# Design review: an antibody Fv against ribosomal protein uL23

The target was large ribosomal subunit protein uL23 from Candidatus Aenigmatarchaeota archaeon: MAEAVKREKSAAKKVTKAASDKKKSSLPPLTNPWTILQYPHLTEKSIGLVESKNTLVFVVDPRMNKKQVKWAVEHAFSVRVTNVNVLNDRKNRKRAFVTLAKENNALDIATRLGMI

The starting Fv, numbered sequentially along each chain, was: VH: EVQLQQSGPELVQPGASVKISCKTSGYDITKYAMHWVKQSHGKSLEWIGGISALFGRISYKQSFKDKATLTVDKSSSTAYMELNSLTSEDSAVYYCATNLLKYWGQGTLVTVSA VL: DILLTQSPAILSVSPGERVSFSCRASQSIGGFLHWFQQRINGSPRLLIEYASVLASGIPSRFSGSGSGTDFTLTINSVESEDIADYYCQQNEKLPYTFGSGTKLEIK

In silico complex, binder last:
């Protein structure tokens, strides 16, 4: 109960507060998820993760941390994110592996985006 | 290099059916989605639907759900779209395109004669 | 269905000029807006993904901006090879939709 209430308040507060708080950050503001999420990363492996691990892979702004990536995916798709792992590749791109909660199906989001 | 080669133009009578092919090279249609788009009279582009063989998913725009049927032949790396019960409103250029609409076929002109 | 309104229908400019194409969505689509070029007798060609990401092989004179409902494609110095029709497309929500297009002419 307390954790669910806290998470609900944090998510709601983050949505409304992100619009007002973007002026105070020294990092790029959290006003538009697509300043953080650049595009889906599409390989055989990353597409397989959609079904096998309920996980979407995005190329993201290299300056962003896991919490900012989590925020972006949750607000772009109205979902709950349980985990974010990041990987820097040889082209100085940051890839984010974003795992969704059980109540959110990554396959539906991938279908909607034309990934599959 | 991704290439999508579509079948040639079709001139058909009203009420007939037509099946358009889209042969792929450099793109694995057993793993990646194929989309189909209609372009009437060199104007608006209209998404028809998409097929993902890997996940067994087919999505249609509602207006095409009873008009179009999307299939894939994995052995020939060819996607197909069949249009049934053709009318003059179905006269258009039809394109196949890869996932995210990144690469497009050359288009297939379908003309339904009155 | 999300309506994409492109304006103007025709742009007529001189070589070397900066030109901008407008696309407006009937509801917010975030950054799920893409731009395509179609030359006469050609297939659509992806130019810009996700409002502002330049597609592979596209010259740097092309750029995109916008979020929500208002989007812009810009060519900072128009070349004769840019004579084409330009379309915006959204994939925020099914069905995917395209704008009606803007024709670019060179004087």
């Amino acid at each position: 109960m307390a954790e669910a209430v806290k998470r609900e308040k944090s998510a709601a507060k983050k949505v409304t507060k992100a619009a007002s708080d973007k002026k105070k950050s020294s990092l790029p503001p959290l006003t538009n998820p697509w300043t953080i999420l650049q595009y889906p990363h599409l390989t055989e492996k990353s597409i397989g993760l959609v079904e096998s691990k309920n996980t979407l892979v995005f190329v993201v702004d290299p300056r962003m941390n896991k919490k900012q990536v989590k925020w972006a995916v949750e607000h772009a798709f109205s979902v709950r994110v349980t985990n974010v792992n990041v990987l820097n590749d040889r082209k100085n791109r940051k890839r984010a592996f974003v795992t969704l909660a059980k109540e959110n199906n990554a396959l539906d989001i991938a279908t909607r985006l034309g990934m599959i | 290099e991704v290439q999508l080669q579509q079948s040639g133009p079709e001139l058909v009578q009203p009420g007939a059916s037509v099946k358009i092919s889209c042969k792929t090279s450099g793109y694995d249609i057993t793993k990646y989605a194929m989309h189909w788009v209609k372009q009437s009279h060199g104007k608006s582009l209209e998404w028809i639907g998409g097929i993902s063989a890997l996940f067994g998913r087919i999505s249609y725009k509602q207006s095409f759900k009873d008009k179009a049927t999307l299939t894939v032949d994995k052995s020939s790396s060819t996607a197909y779209m069949e249009l049934n019960s053709l009318t003059s409103e179905d006269s258009a250029v039809y394109y196949c395109a890869t996932n995210l609409l990144k690469y497009w076929g050359q288009g297939t002109l379908v003309t339904v004669s009155a | 269905d999300i309506l994409l309104t492109q304006s103007p229908a025709i742009l007529s400019v001189s070589p070397g000029e900066r030109v901008s194409f407008s696309c407006r969505a009937s509801q917010s689509i975030g950054g799920f807006l893409h731009w395509f070029q179609q030359r006469i007798n050609g297939s659509p060609r992806l130019l810009i993904e996700y409002a502002s990401v330049l597609a592979s092989g596209i010259p740097s004179r092309f750029s995109g901006s916008g979020s929500g409902t208002d989007f812009t494609l810009t060519i900072n110095s128009v070349e004769s090879e840019d004579i084409a029709d330009y379309y915006c497309q959204q994939n925020e929500k099914l069905p995917y939709t395209f704008g009606s297009g803007t024709k670019l002419e060179i004087k």

All structures and binding outcomes here were computed, and none was tested experimentally.

## Round 1

Light-chain Gly30Leu/Glu92Asp was predicted to improve binding and became the baseline. Gly30 had only grazed target Trp34, whereas leucine rested against target Phe77 and Ser78. Asp92 kept a backbone hydrogen bond to target Arg112 and added a salt bridge. Either the nonpolar contact or the charge pair could have helped, and the pose also shifted.

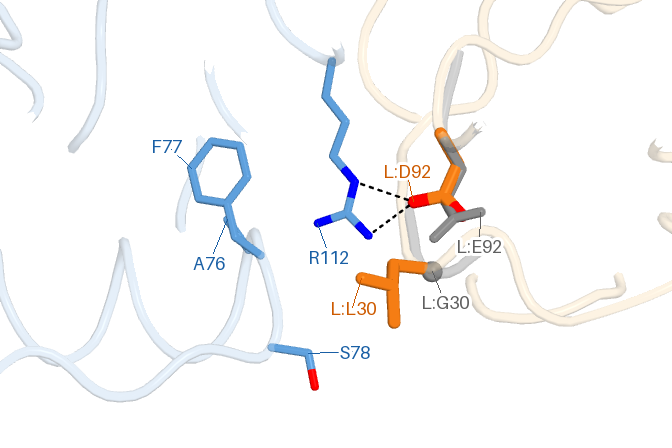
Light-chain Gly30Leu/Glu92Asp near target Phe77, Ser78 and Arg112, with old side chains gray, new ones orange and target residues blue. These views use one predicted model apiece and draw its polar contacts as dashes; a bond that most other predictions lack is treated as absent in the text.

## Round 2

For heavy-chain Arg57Lys/light-chain Asp92Leu, expected binding was weaker than the baseline's. Lys57 exchanged target Ile116 for Leu107, Thr111 and a salt bridge to Asp108, in a shifted pose. Uncharged Leu92 could not pair with target Arg112, a loss that may have outweighed those gains.

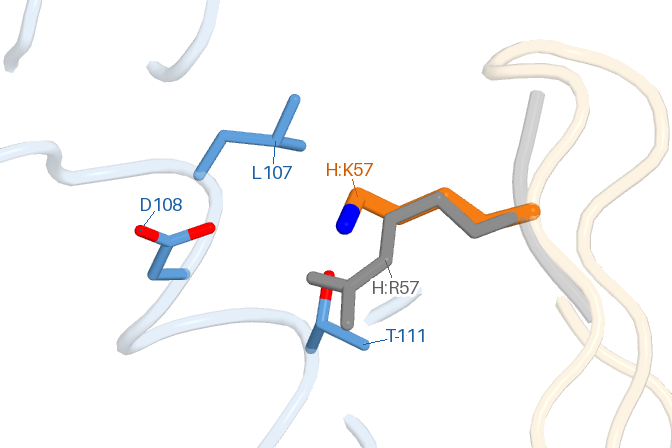
Heavy-chain Arg57Lys with target Leu107, Asp108 and Thr111.

## Round 3

Modelling placed heavy-chain Asn99Gln above the baseline, and it was carried forward. The longer amide kept the hydrogen bond to target Leu113's backbone and extended its packing from Gly114 to Met115. Heavy-chain His35 also gained a bond to target Gly114's backbone, suggesting a closer fit around the target's C-terminal tail.

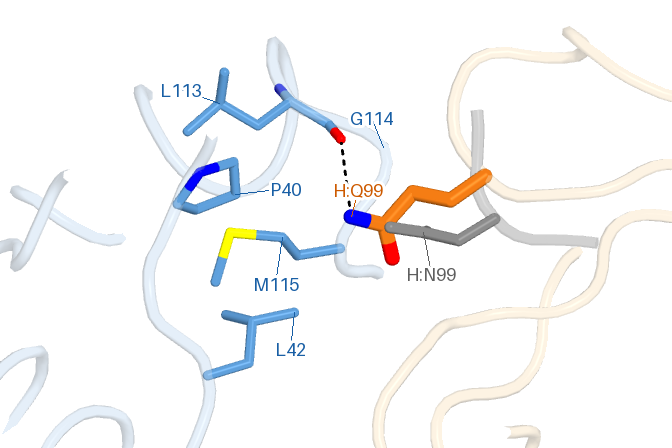
Heavy-chain Asn99Gln with target Leu113, Gly114 and Met115.

## Round 4

Following heavy-chain Leu54Phe, predicted binding was sharply reduced. In CDR-H2, leucine had lain along target Leu42, Thr43, Glu44 and Ile47, but phenylalanine reached only Glu44 and Ile47. Neighbouring heavy-chain Phe55 lost target Ala110 and Ile116, so the rigid ring probably disturbed the loop's fit.

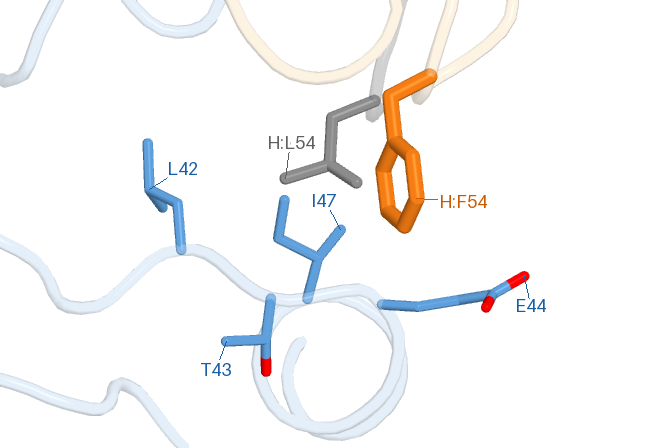
Heavy-chain Leu54Phe with target Leu42, Thr43, Glu44 and Ile47.

## Round 5

Heavy-chain Tyr32Asp/light-chain Tyr96Leu was predicted to compromise binding severely. Asp32 scarcely reached target Leu42, a nonpolar side chain that the tyrosine had covered. Leu96 lacked the hydroxyl to bond with target Thr111's backbone and found no stable partner. Either loss could have been responsible.

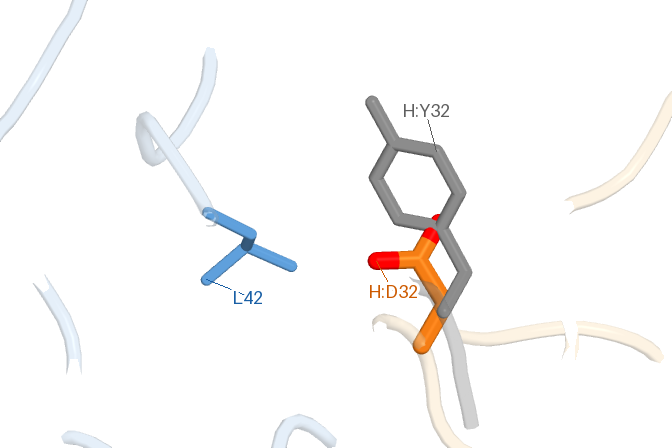
Heavy-chain Tyr32Asp with target Leu42.

## Round 6

For light-chain Leu30Phe/Asp92Asn, expected binding was far weaker than the baseline's. The pose moved, and Phe30 left target Phe77 and Ser78 to brush Trp34. Asn92 hydrogen-bonded to target Arg112 but could not form the salt bridge. Excess bulk and lost charge were both plausible causes.

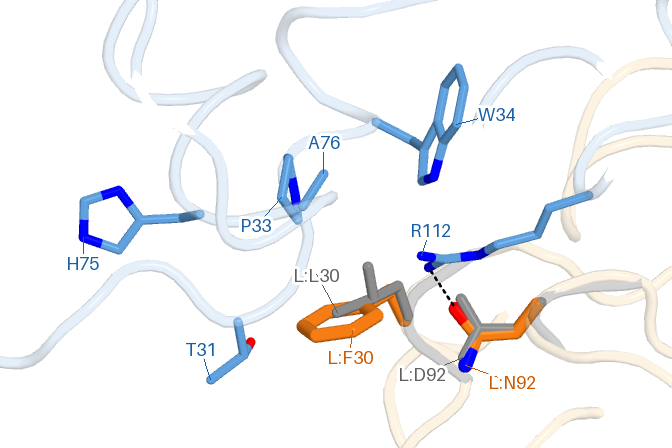
Light-chain Leu30Phe/Asp92Asn with target Trp34, Ala76 and Arg112.

## Round 7

Modelling put heavy-chain Tyr32Phe/His35Ser far below the baseline. The Fv adopted a different pose, with Phe32 against target Ile47 instead of Leu42. His35 had bonded to target Gly114's backbone and touched Ile116, while the short serine made no lasting contact. These CDR-H1 changes may have removed an anchor on the tail.

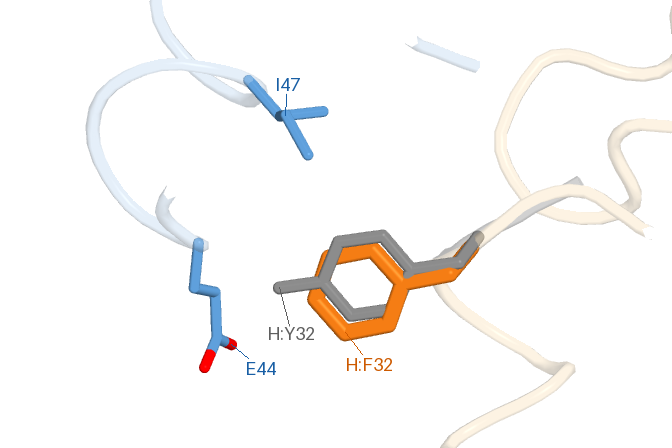
Heavy-chain Tyr32Phe with target Glu44 and Ile47.

## Round 8

Following heavy-chain Ser52Thr/light-chain Tyr50Asp, computed binding fell steeply. Ser52 had only skimmed target Met115, while Tyr50 had leaned on target Trp34. Replacing that aromatic partner with a charge may have hurt, but the variant gave no reliable pose to check this against.

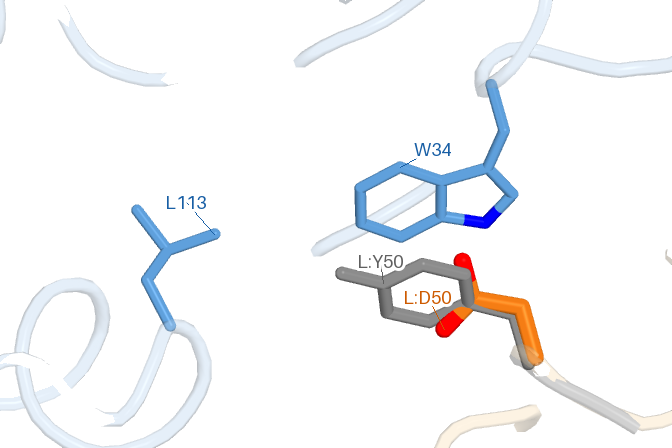
Light-chain Tyr50Asp, overlaid on the baseline pose, with target Trp34 and Leu113.

## Round 9

Light-chain Asp92Met/Tyr96Leu was predicted to weaken binding greatly. CDR-L3 lost both its salt bridge to target Arg112 and its bond to target Thr111's backbone. In the shifted pose, Met92 made only glancing contacts and Leu96 no steady ones, suggesting that this loop needed its polar groups.

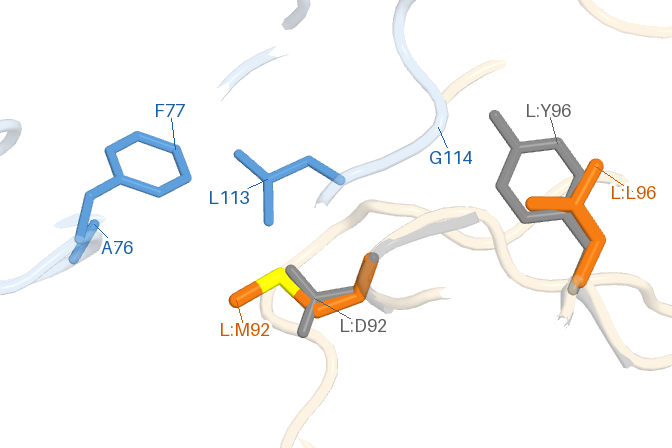
Light-chain Asp92Met/Tyr96Leu with target Ala76, Phe77, Leu113 and Gly114.

## Round 10

For heavy-chain Gly50Arg, expected binding was much weaker than the baseline's. Glycine had sat just within reach of target Ile116, and arginine gained packing and a backbone hydrogen bond at target Thr111. However, the pose shifted, heavy-chain His35 lost its bond to target Gly114, and heavy-chain Leu54 left target Leu42 and Thr43. There was probably too little room for arginine.

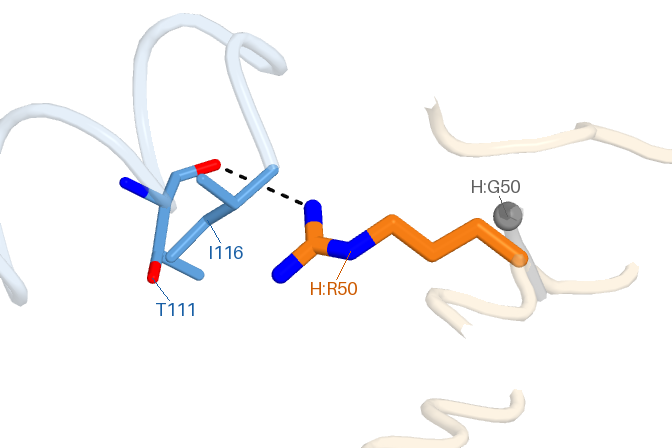
Heavy-chain Gly50Arg with target Thr111 and Ile116.

## Round 11

Modelling ranked heavy-chain His35Tyr/Leu54Tyr far below the baseline. Position 35 switched its hydrogen bond from the backbone of target Gly114 to that of Ile116, and Tyr54 kept none of leucine's packing. The larger rings may have forced the accompanying shift in pose.

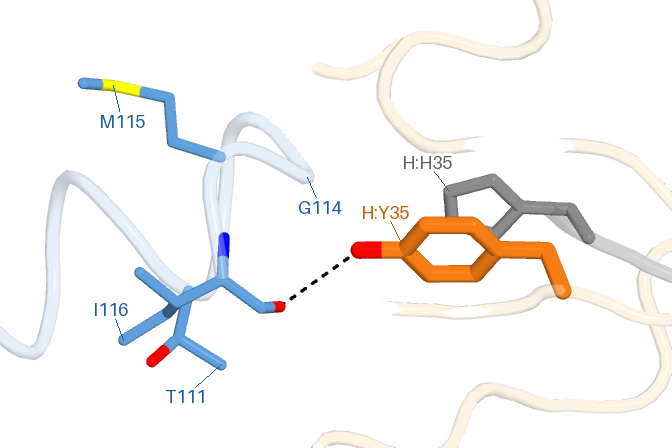
Heavy-chain His35Tyr with target Gly114, Met115 and Ile116.

## Round 12

Following light-chain Asn91Thr/Tyr96Leu, predicted binding dropped sharply. Thr91 still bonded to target Arg112's backbone but no longer packed against that residue, and Leu96 again lost the bond to target Thr111. Every variant containing Tyr96Leu fared badly, which cast suspicion on it, although it was never tested alone.

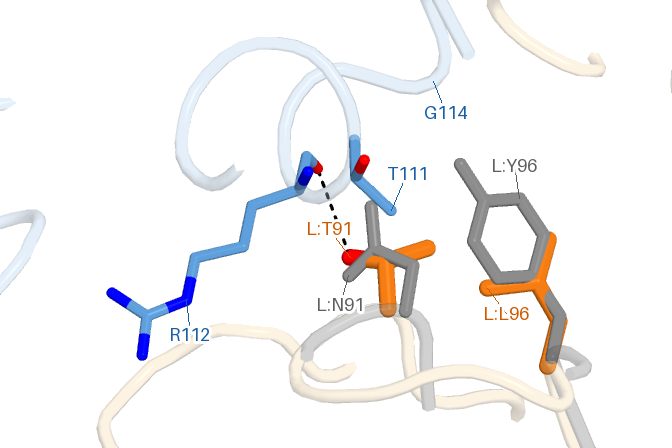
Light-chain Asn91Thr/Tyr96Leu with target Thr111, Arg112 and Gly114.

## Round 13

Light-chain Phe32Leu/Tyr96Ile was predicted to impair binding severely. Phe32 had nestled among target Trp34, Ala76, Phe77 and Arg112. Leucine offered less surface, and isoleucine had no hydroxyl for target Thr111. Without a dependable pose, both explanations remained tentative.

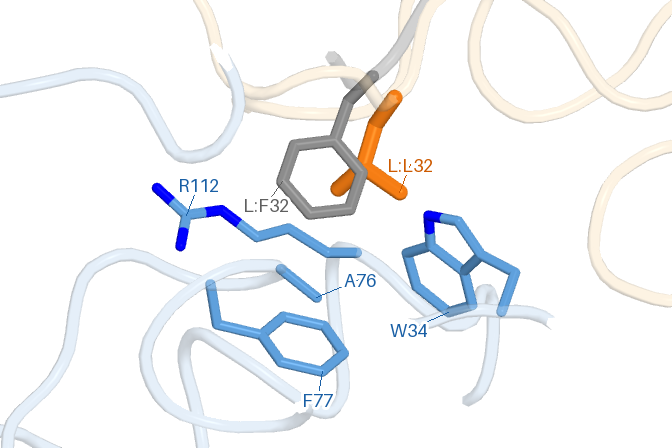
Light-chain Phe32Leu, overlaid on the baseline pose, with target Trp34, Ala76, Phe77 and Arg112.

## Round 14

For heavy-chain Phe55Val, expected binding was far weaker than the baseline's. The ring had filled a hydrophobic patch formed by target Ile47, Val50, Leu107, Ala110, Met115 and Ile116. Valine retained only Ile116 and the pose slipped, suggesting that the patch needed a large nonpolar side chain.

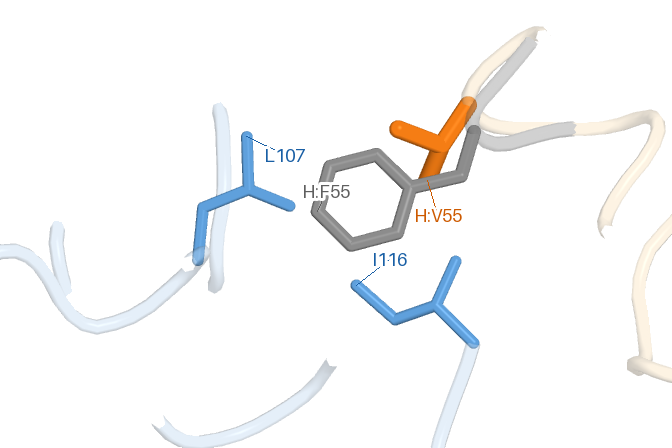
Heavy-chain Phe55Val with target Leu107 and Ile116.

## Round 15

Modelling placed heavy-chain Leu100Gly/light-chain Asn91Ser above the baseline, and both changes were kept. Ser91 preserved the packing and backbone bond at target Arg112. In CDR-H3, Gly100 largely let go of target Leu113, and Gln99 lost its tail contacts. Meanwhile, heavy-chain Lys31, Ala33 and Arg57 gained target Leu42, Ile116 and Leu107, respectively. Smaller residues may have let the other loops settle closer, though the contacts did not clearly explain the gain.

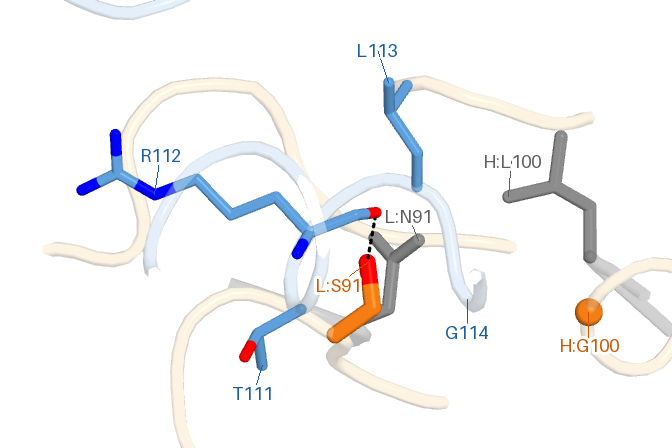
Heavy-chain Leu100Gly/light-chain Asn91Ser with target Arg112, Leu113 and Gly114.

## Round 16

Following heavy-chain Leu54Gly/light-chain Tyr96Arg, predicted binding was essentially unaltered, and the baseline stayed. Arg96 maintained the bond to target Thr111's backbone. Gly54 gave up leucine's packing, while heavy-chain Tyr32 picked up target Pro40, Gly114 and Met115. Either Leu54 was dispensable or gains elsewhere offset its loss.

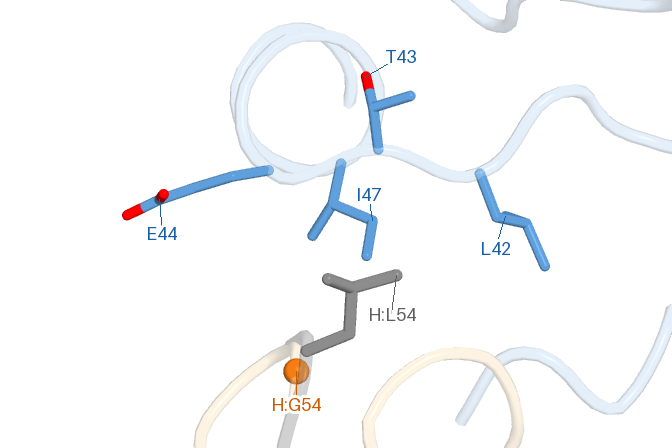
Heavy-chain Leu54Gly with target Leu42, Thr43, Glu44 and Ile47.

## The resulting design

The best design combined light-chain Gly30Leu/Asn91Ser/Glu92Asp with heavy-chain Asn99Gln/Leu100Gly. It had a confidently modelled interface and was predicted to bind far better than the start.

Its sequence was: VH: EVQLQQSGPELVQPGASVKISCKTSGYDITKYAMHWVKQSHGKSLEWIGGISALFGRISYKQSFKDKATLTVDKSSSTAYMELNSLTSEDSAVYYCATQGLKYWGQGTLVTVSA VL: DILLTQSPAILSVSPGERVSFSCRASQSILGFLHWFQQRINGSPRLLIEYASVLASGIPSRFSGSGSGTDFTLTINSVESEDIADYYCQQSDKLPYTFGSGTKLEIK

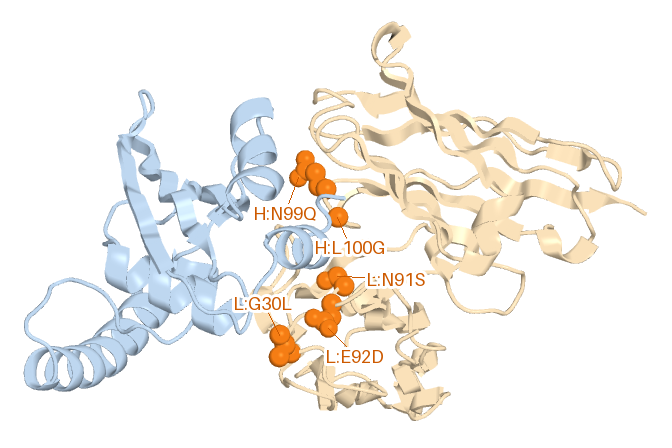
The final complex, with the target pale blue, the binder pale orange and side chains that differ from the start as orange spheres.

## What the target wanted

The predictions favored aromatic cover on the target's hydrophobic patches. The clearest case was heavy-chain Phe55, between target Ile47, Leu107 and the tail. Light-chain Phe32 and Tyr50 around target Trp34, and light-chain Leu30 by target Ser78, had support only from paired changes.

Near the C-terminus, the predictions favored polar partners, also on paired evidence: an aspartate at light-chain 92 for target Arg112, and hydrogen bonds from light-chain 91, light-chain 96 and heavy-chain His35 to the backbones of target Arg112, Thr111 and Gly114, respectively. Tyrosine or arginine supplied the bond at light-chain 96. Small residues suited heavy-chain 50 and, changed together, heavy-chain 100 and light-chain 91.

The changes to avoid, by these predictions, were arginine at heavy-chain 50, aromatic rings at heavy-chain 54, shrinking heavy-chain Phe55, neutral residues at light-chain 92 and aliphatic ones at light-chain 96.